Fitting an antibody to a charged helical surface

A surface that mixes charged side chains with small nonpolar patches poses a chemical problem: a binder must cover the patches without stripping water from charges it cannot pair. The helical site on this DUF4398 domain-containing protein was such a surface, with glutamates and lysines among alanines and branched hydrophobic residues.

Target sequence: MTLLKKLVIASFIGTAMIATAPTAMAKPAGKIENQSQEGVLAAFDESIAAAEAVLEGLNSGADKEALLEKMKDAKQALNRIESATVNREKERANALLKQARAELLKGDTEASKASMIETVAKFKSLKQIFVSF

Starting antibody Fv: VH: QVQLLQSGAELVRPGASVTLSCKASGYTFTYYAVHWVKQTPVRGLDWIGAFFLMFPIRASNQKVKGRAILTADKSSSTAYMELRSLTSEDSAVYYCTRLDILIGLDVWGTGTTVTVSS VL: DVLMTQTPLSLPVSLGGQASISCRSSQSLQYSYGKSYLEWYLQKPGQSPKLLIYKVSNRFSGVPDRFSGSGSGTDFTLKISRVETEDLGVYYCFQNLNFIGTFGGGTKLEIK

Here is the predicted structure of the unmutated complex.
């Protein structure tokens, strides 16, 4: 948790540096359309919405299979993002989601809720990091 | 009953420090961030900082820049804000409030008045 | 920092009338297509603030349906129909992206 604490604190202590627009990819042959700023922002939005739906479902006692499917949706949306700006933090966000899934599979819904609260917060912070750089 | 109980009024001198407390009851304390909000008649509500107890994550605004120390004690379900190097600009009512990540600042404390005077 | 500009600063209304309060952010508050993080709070005289609206248009538990929120992106509106004496106080918009919050400057709703 120490590394995650340092990274999140740095993100939320309000780094005064104003990030430029999200990194525009150099235009190599045949790769660019999947990494447009609009496409990346849409993938962030989709991943956040899916992660929130998981947490909402955990709070309301939704079926385990439905929750697992929505966790998969969140992971797939996040993993479509290919950005050097956020790749390291994306791996940490995926680890949190994987932890929440493992806890749900064990039947520990309270642990899964706690992990999903952190997952939602991390996904939101990734989007903000992206739009700030 | 979900509530946040704040410590009583503080009268302090410039240059001193103050520690404000915020005791939570009626809910799972570690599932929510605690936010601190300053209020003055001139500026209205002014967000100060937040502490997310489950994962010791802190954020604070530029105005308090290292002077505000946010902590919590899980065993007593109590959040704290220490403000250091007080000036007259720090005289205000300070609220604690909890953040539900899906909703917003849904529970507020009663406020603590801090008066900084010579 | 995300700046929140709220208008008007003072809003006199007749009892039973309608009020409209505007809030503009310096950055998009969108978290999903067509959906944004924007909250409205009311502070009545002598009380702590209370949450009214979250995610632009969702009324918090116990909030009457005469309160409605709308908007997207950077521009948001709170409307109050059939204003009652219990609605008087100061209204604040608020954003909380990445746990770094910003309030608008407030709008005092008062009787003409």
């Amino acid at each position: 948790m120490t590394l995650l604490k340092k990274l999140v604190i740095a993100s939320f202590i309000g780094t005064a540096m104003i990030a430029t627009a999200p990194t525009a990819m150099a235009k190599p042959a045949g790769k660019i359309e999947n990494q447009s700023q609009e496409g990346v922002l849409a993938a962030f939005d989709e991943s956040i919405a899916a992660a929130e739906a998981v947490l909402e479902g955990l709070n309301s006692g939704a079926d385990k299979e439905a929750l697992l499917e929505k966790m998969k949706d969140a992971k797939q949306a996040l993993n479509r993002i290919e950005s050097a700006t956020v790749n390291r933090e994306k791996e940490r966000a995926n680890a949190l989601l994987k932890q929440a899934r493992a806890e749900l599979l064990k039947g520990d819904t309270e642990a899964s809720k706690a992990s999903m609260i952190e997952t939602v917060a991390k996904f939101k912070s990734l989007k903000q990091i992206f739009v700030s750089f | 009953q979900v509530q946040l109980l704040q410590s009583g009024a503080e009268l302090v001198r410039p240059g001193a420090s103050v520690t404000l407390s915020c005791k939570a009851s009626g809910y799972t304390f570690t599932y929510y961030a605690v936010h601190w909000v300053k209020q003055t008649p001139v500026r209205g509500l002014d967000w100060i900082g937040a502490f997310f107890l489950m994962f010791p994550i802190r954020a604070s605004n530029q105005k308090v820049k290292g002077r505000a120390i946010l902590t919590a004690d899980k065993s007593s379900s109590t959040a704290y804000m220490e403000l250091r190097s007080l000036t007259s600009e720090d005289s205000a009512v300070y609220y604690c409030t909890r953040l539900d990540i899906l909703i917003g600042l849904d529970v507020w404390g009663t406020g603590t008045t801090v008066t900084v005077s010579s | 920092d995300v700046l929140m500009t709220q208008t008007p600063l003072s809003l006199p209304v007749s009892l039973g009338g309608q009020a409209s309060i505007s809030c503009r952010s310096s950055q998009s508050l969108q978290y999903s297509y067509g959906k944004s993080y924007l909250e409205w709070y009311l502070q009545k005289p002598g009380q702590s603030p209370k949450l009214l609206i979250y995610k632009v248009s969702n009324r918090f538990s116990g909030v009457p349906d005469r309160f409605s929120g709308s908007g997207s992106g950077t521009d948001f509106t709170l409307k109050i129909s059939r204003v009652e004496t219990e609605d008087l106080g100061v209204y604040y918009c608020f954003q909380n992206l990445n746990f770094i919050g910003t309030f608008g400057g407030g709008t005092k709703l008062e009787i003409k």

Residues were numbered sequentially along each chain. All structures and binding outcomes were computational estimates, and none was measured. Each variant was made from and compared with the parent, meaning the best design up to that point.

In the starting model, the heavy-chain loops covered nonpolar target residues such as L55, A114, I117 and V120. The light-chain loops made polar contacts with target E52, K124 and Q128.

The first variant combined heavy-chain M54N, R58G and I101F. M54 had rested on target A114, R58 had no regular partner, and I101 had packed against target V120 while its backbone hydrogen-bonded to target K124. The mutations were predicted to destabilize the complex greatly. No reliable binding geometry emerged. The larger phenylalanine may have crowded the helix, but the effects could not be separated here.

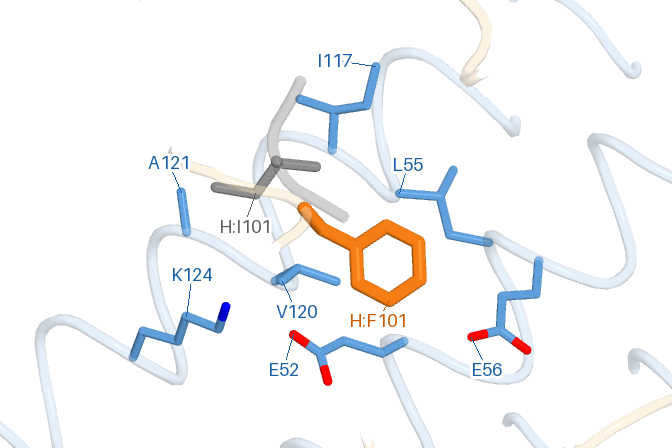
Heavy-chain I101F near target V120, A121 and K124, with the old side chain gray, the new one orange and target residues blue. Dashes in these pictures mark polar contacts in a single prediction; a bond that most other predictions lack is treated as absent in the text.

Another variant joined heavy-chain F55Y, A59V and I101V. F55 had lain against target E118 and I101 against target V120, while A59 made no lasting contact. Carrying these mutations, the antibody was expected to bind far worse than the parent. Its placement was uncertain. Valine may have underfilled the space by V120, or the tyrosine hydroxyl may have been awkward to bury, but neither was tested alone.

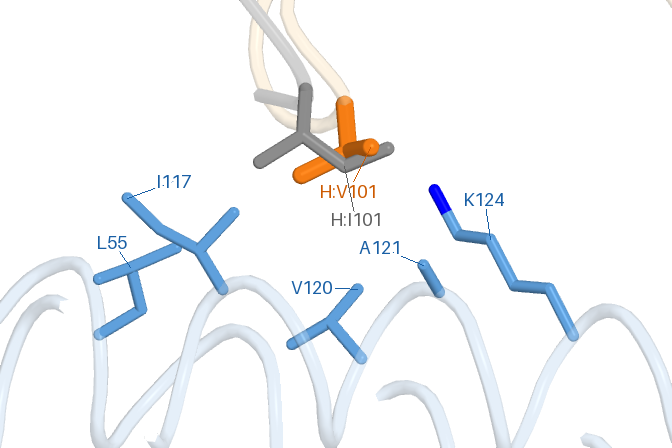
Heavy-chain I101V beside target I117, V120 and A121.

Heavy-chain P56I, I57S and R58F rewrote a stretch of CDR-H2 that had no steady hold on the target. Predicted binding moved sharply downward, and no dependable pose was found. Lost contacts did not explain this. Because proline restricts the backbone, a change in loop shape was one possibility.

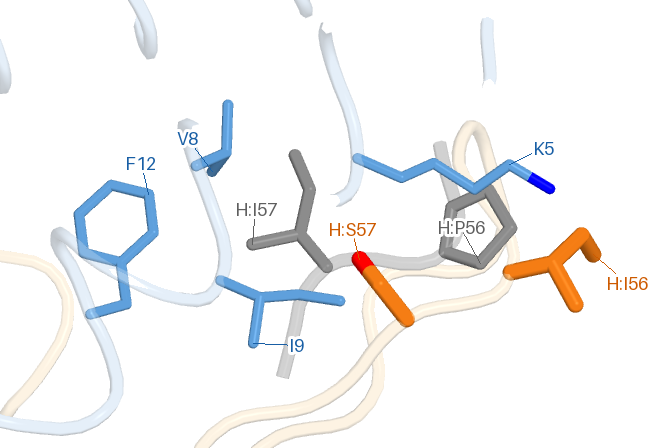
Heavy-chain P56I and I57S overlaid on the parent's pose, near target K5, V8, I9 and F12.

Heavy-chain I57S was then made alone, putting a small polar residue in place of an isoleucine with no consistent target partner. Relative to the parent, computed binding deteriorated greatly. The complex could not be modelled confidently, and the contacts offered no explanation. The isoleucine may have supported its own loop.

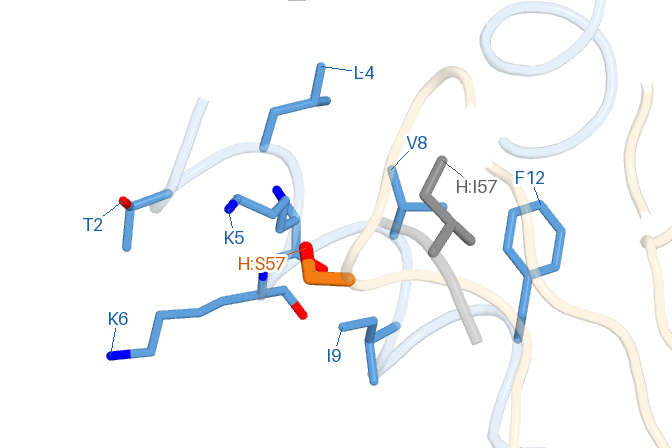
Heavy-chain I57S overlaid on the parent's pose, near target K5, V8 and I9.

Heavy-chain Y31D changed a CDR-H1 tyrosine that had covered target A114 and I117 and hydrogen-bonded to the side chain and backbone of target E110. The mutation was predicted to strongly disfavor complex formation. New contacts could not be assigned. Aspartate would have removed the ring's packing and brought a negative charge near E110, both plausible costs.

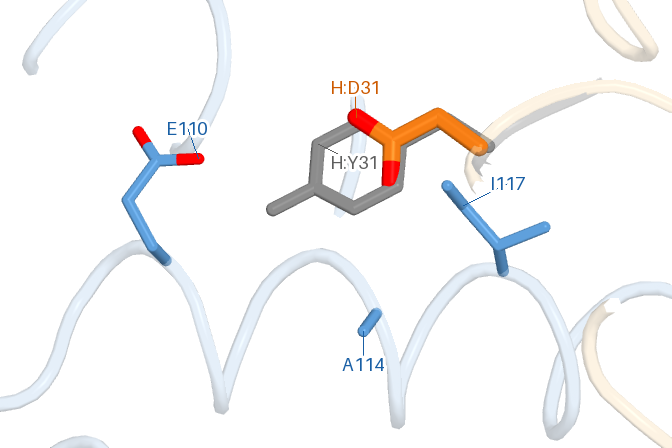
Heavy-chain Y31D overlaid on the parent's pose, with target E110, A114 and I117.

Heavy-chain I101F, on its own, enlarged the CDR-H3 residue that had met target V120 and K124. It was computed to destabilize the complex severely, leaving no trustworthy pose. A rigid ring probably fitted poorly where a branched chain had sat. The earlier valine variant was also consistent with a narrow size preference, although it carried other mutations.

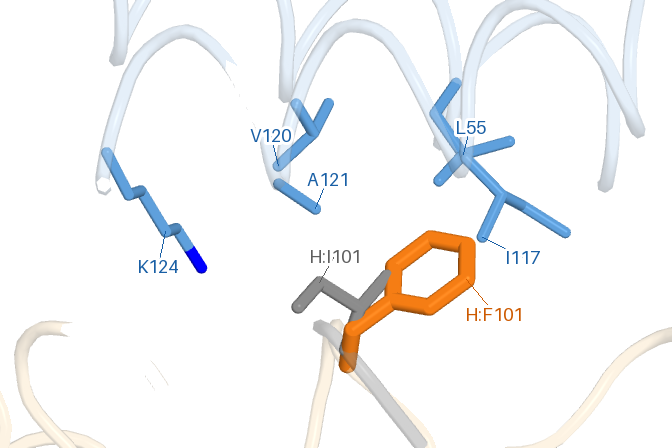
Heavy-chain I101F overlaid on the parent's pose, among target L55, V120 and K124.

Heavy-chain M54I and P56G came next, together with light-chain F99A. The methionine had touched target A114, the proline had no persistent contact, and the phenylalanine had only grazed target A121. With these mutations, the antibody was predicted to bind much worse than the parent. No clear arrangement emerged. Glycine may have loosened CDR-H2 and alanine may have left a cavity by CDR-L3, but no single cause was isolated.

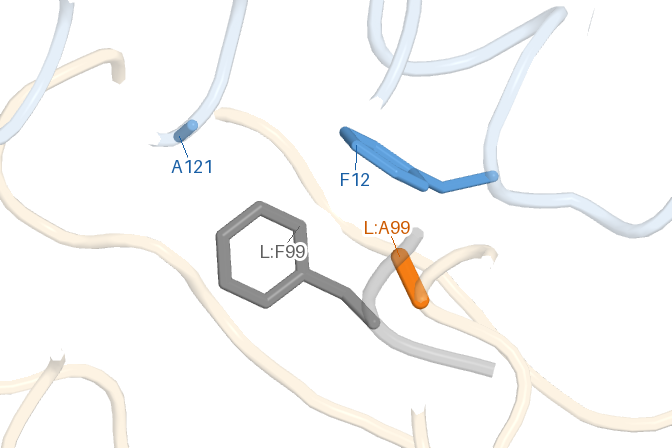
Light-chain F99A overlaid on the parent's pose, with target F12 and A121.

Heavy-chain Y31F and F52M were combined with light-chain L97V. The tyrosine had engaged target E110, A114 and I117, the phenylalanine lacked a regular partner, and the leucine had brushed target Q128. Modelled binding fell steeply, and the interface was left undefined. Losing the tyrosine hydroxyl may have mattered, though altered packing within the loops could equally have been responsible.

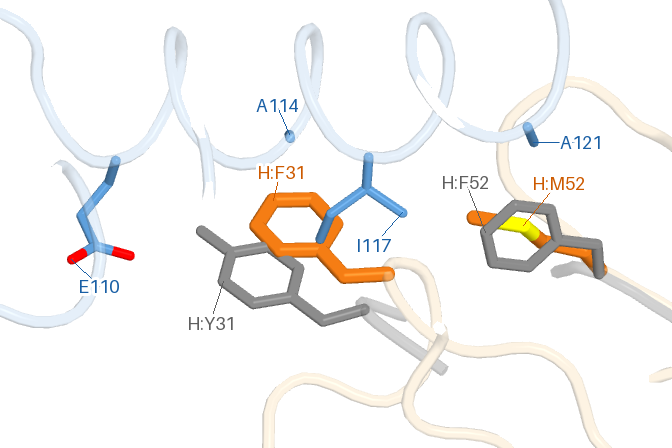
Heavy-chain Y31F and F52M overlaid on the parent's pose, near target E110, A114, I117 and A121.

Heavy-chain F52L and F55Y were paired with light-chain K55R. Heavy-chain F52 had no stable contact, heavy-chain F55 had leaned on target E118, and light-chain K55 had formed a salt bridge with target E52. Against the parent, predicted binding worsened greatly. There was no reliable model to show why. Each exchange was fairly conservative, yet keeping charge or hydrophobicity did not guarantee keeping the fit.

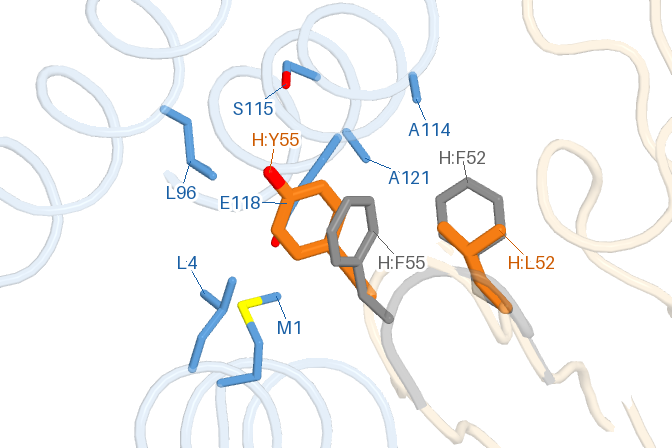
Heavy-chain F55Y and F52L overlaid on the parent's pose, near target A114, E118 and A121.

Heavy-chain R58F alone replaced an arginine that had no sustained contact with the target. It was expected to disfavor complex formation heavily. The pose was unresolved, and direct contacts gave no reason. Since every variant lacking this arginine fared poorly, its charge or its interactions within the antibody may have mattered.

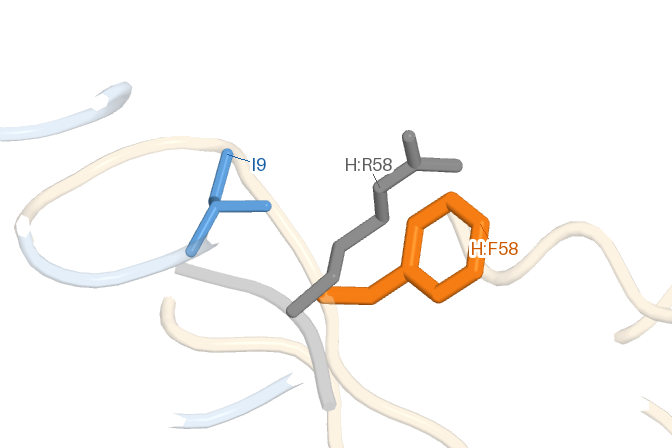
Heavy-chain R58F overlaid on the parent's pose, near target I9.

Light-chain Y37P altered a CDR-L1 tyrosine that had hydrogen-bonded to target E52 and K124 and packed along that lysine. The mutation was predicted to destabilize the complex. Proline made no steady contact, and the antibody shifted, bringing light-chain Y31 onto target D45 and light-chain Y33 onto target E46. That packing apparently did not repay the lost polar interactions. The starting design remained the parent.

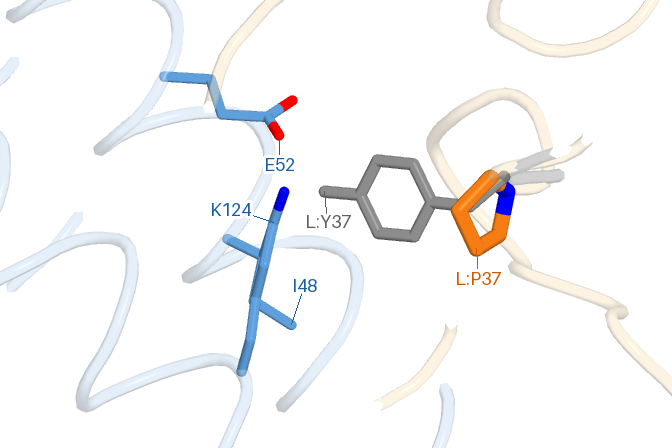
Light-chain Y37P with target I48, E52 and K124.

Light-chain N98L replaced a CDR-L3 asparagine that had both hydrogen-bonded to and packed against target Q128. Carrying it, the antibody was predicted to bind better than the parent. Leucine kept the packing without the hydrogen bond, and in a shifted pose heavy-chain M54 reached target E118. The gain may have come from nonpolar contact with the glutamine's carbon chain or from the repositioning. This variant became the parent.

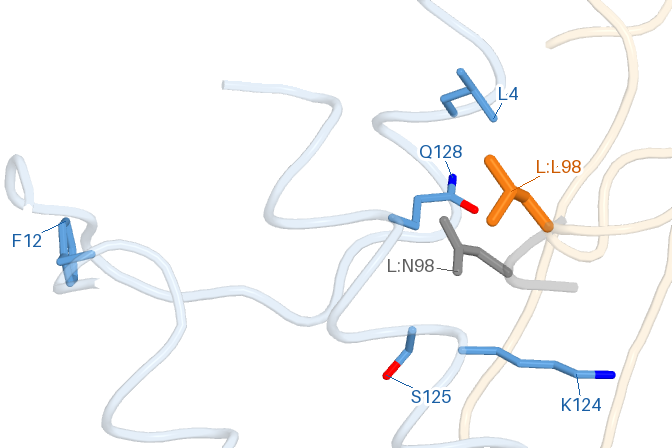
Light-chain N98L beside target K124, S125 and Q128.

On that parent, heavy-chain M54A was combined with light-chain Y37D and L98N, a reversion. The methionine had lain against target I117 and E118, the tyrosine had hydrogen-bonded to target E52 and K124, and the leucine had rested on target Q128. Predicted binding moved upward, and all three mutations were carried forward.

Light-chain D37 formed a salt bridge with target K124, while light-chain N98 packed on target Q128 and now hydrogen-bonded to target S125. Heavy-chain A54 had no lasting contact. As the pose shifted, light-chain Y31 settled against target I48 and E52, hydrogen-bonding to the latter, and heavy-chain F55 lost a contact with target K122. Unlike proline, aspartate still offered K124 a partner, which may explain why the tyrosine was dispensable here. No one mutation could be given the credit.

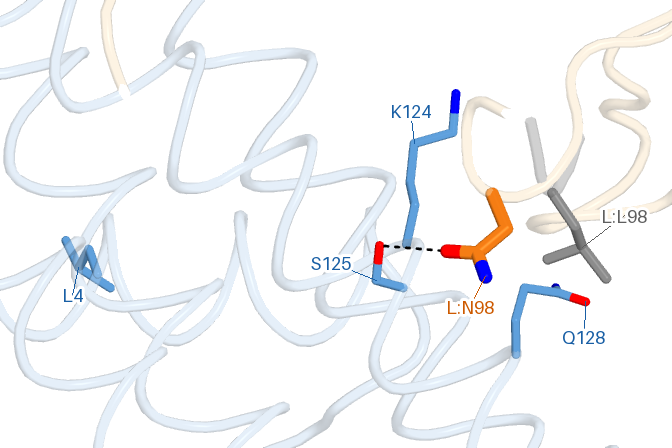
Light-chain L98N beside target K124, S125 and Q128.

Light-chain Y33S shortened a CDR-L1 residue whose ring had lain across target D45 and E46. Relative to the new parent, computed binding deteriorated sharply. No credible pose remained. Serine was probably too small to cover the same stretch of helix, despite retaining a hydroxyl.

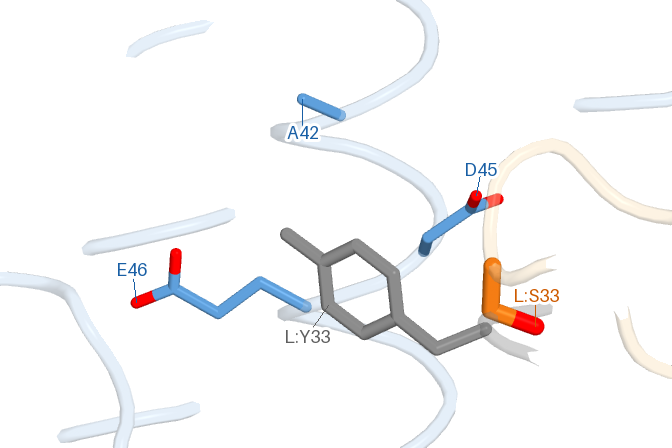
Light-chain Y33S overlaid on the parent's pose, with target A42, D45 and E46.

The best design overall therefore differed from the start only by heavy-chain M54A and light-chain Y37D, since light-chain position 98 had returned to asparagine. It was predicted to bind far better than the starting antibody, and its interface was modelled with confidence.

Final design: VH: QVQLLQSGAELVRPGASVTLSCKASGYTFTYYAVHWVKQTPVRGLDWIGAFFLAFPIRASNQKVKGRAILTADKSSSTAYMELRSLTSEDSAVYYCTRLDILIGLDVWGTGTTVTVSS VL: DVLMTQTPLSLPVSLGGQASISCRSSQSLQYSYGKSDLEWYLQKPGQSPKLLIYKVSNRFSGVPDRFSGSGSGTDFTLKISRVETEDLGVYYCFQNLNFIGTFGGGTKLEIK

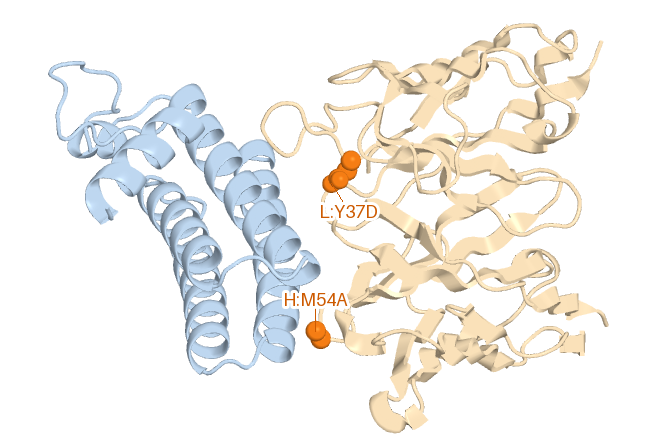
The whole final complex, with the target pale blue, the antibody pale orange, and heavy-chain M54A and light-chain Y37D as orange spheres.

On the heavy-chain side, the predictions favored hydrophobic residues of closely matched shape. These were tyrosine at 31 over target K113, A114 and I117, phenylalanine at 55 over target E118 and A121, isoleucine at 101 against target V120 and A121, and leucine at 102 against target E52, L55 and E56. Position 54 could be small, at least alongside light-chain D37.

On the light-chain side, they favored paired charges flanked by aromatic rings. Light-chain K35 and K55 met target E52, and light-chain D37 met target K124. Tyrosines at 31 and 33, with a hydrogen-bonding serine between them, covered the target helix from D45 to E52. In CDR-L3, L97 and N98 lay on target Q128 and F99 on target A121 and K124, with leucine also suiting position 98 in an earlier background.

The predictions argued against aspartate at heavy-chain 31, phenylalanine at heavy-chain 101, serine at light-chain 33 and proline at light-chain 37. They also favored keeping heavy-chain I57 and R58, even though neither held the target directly.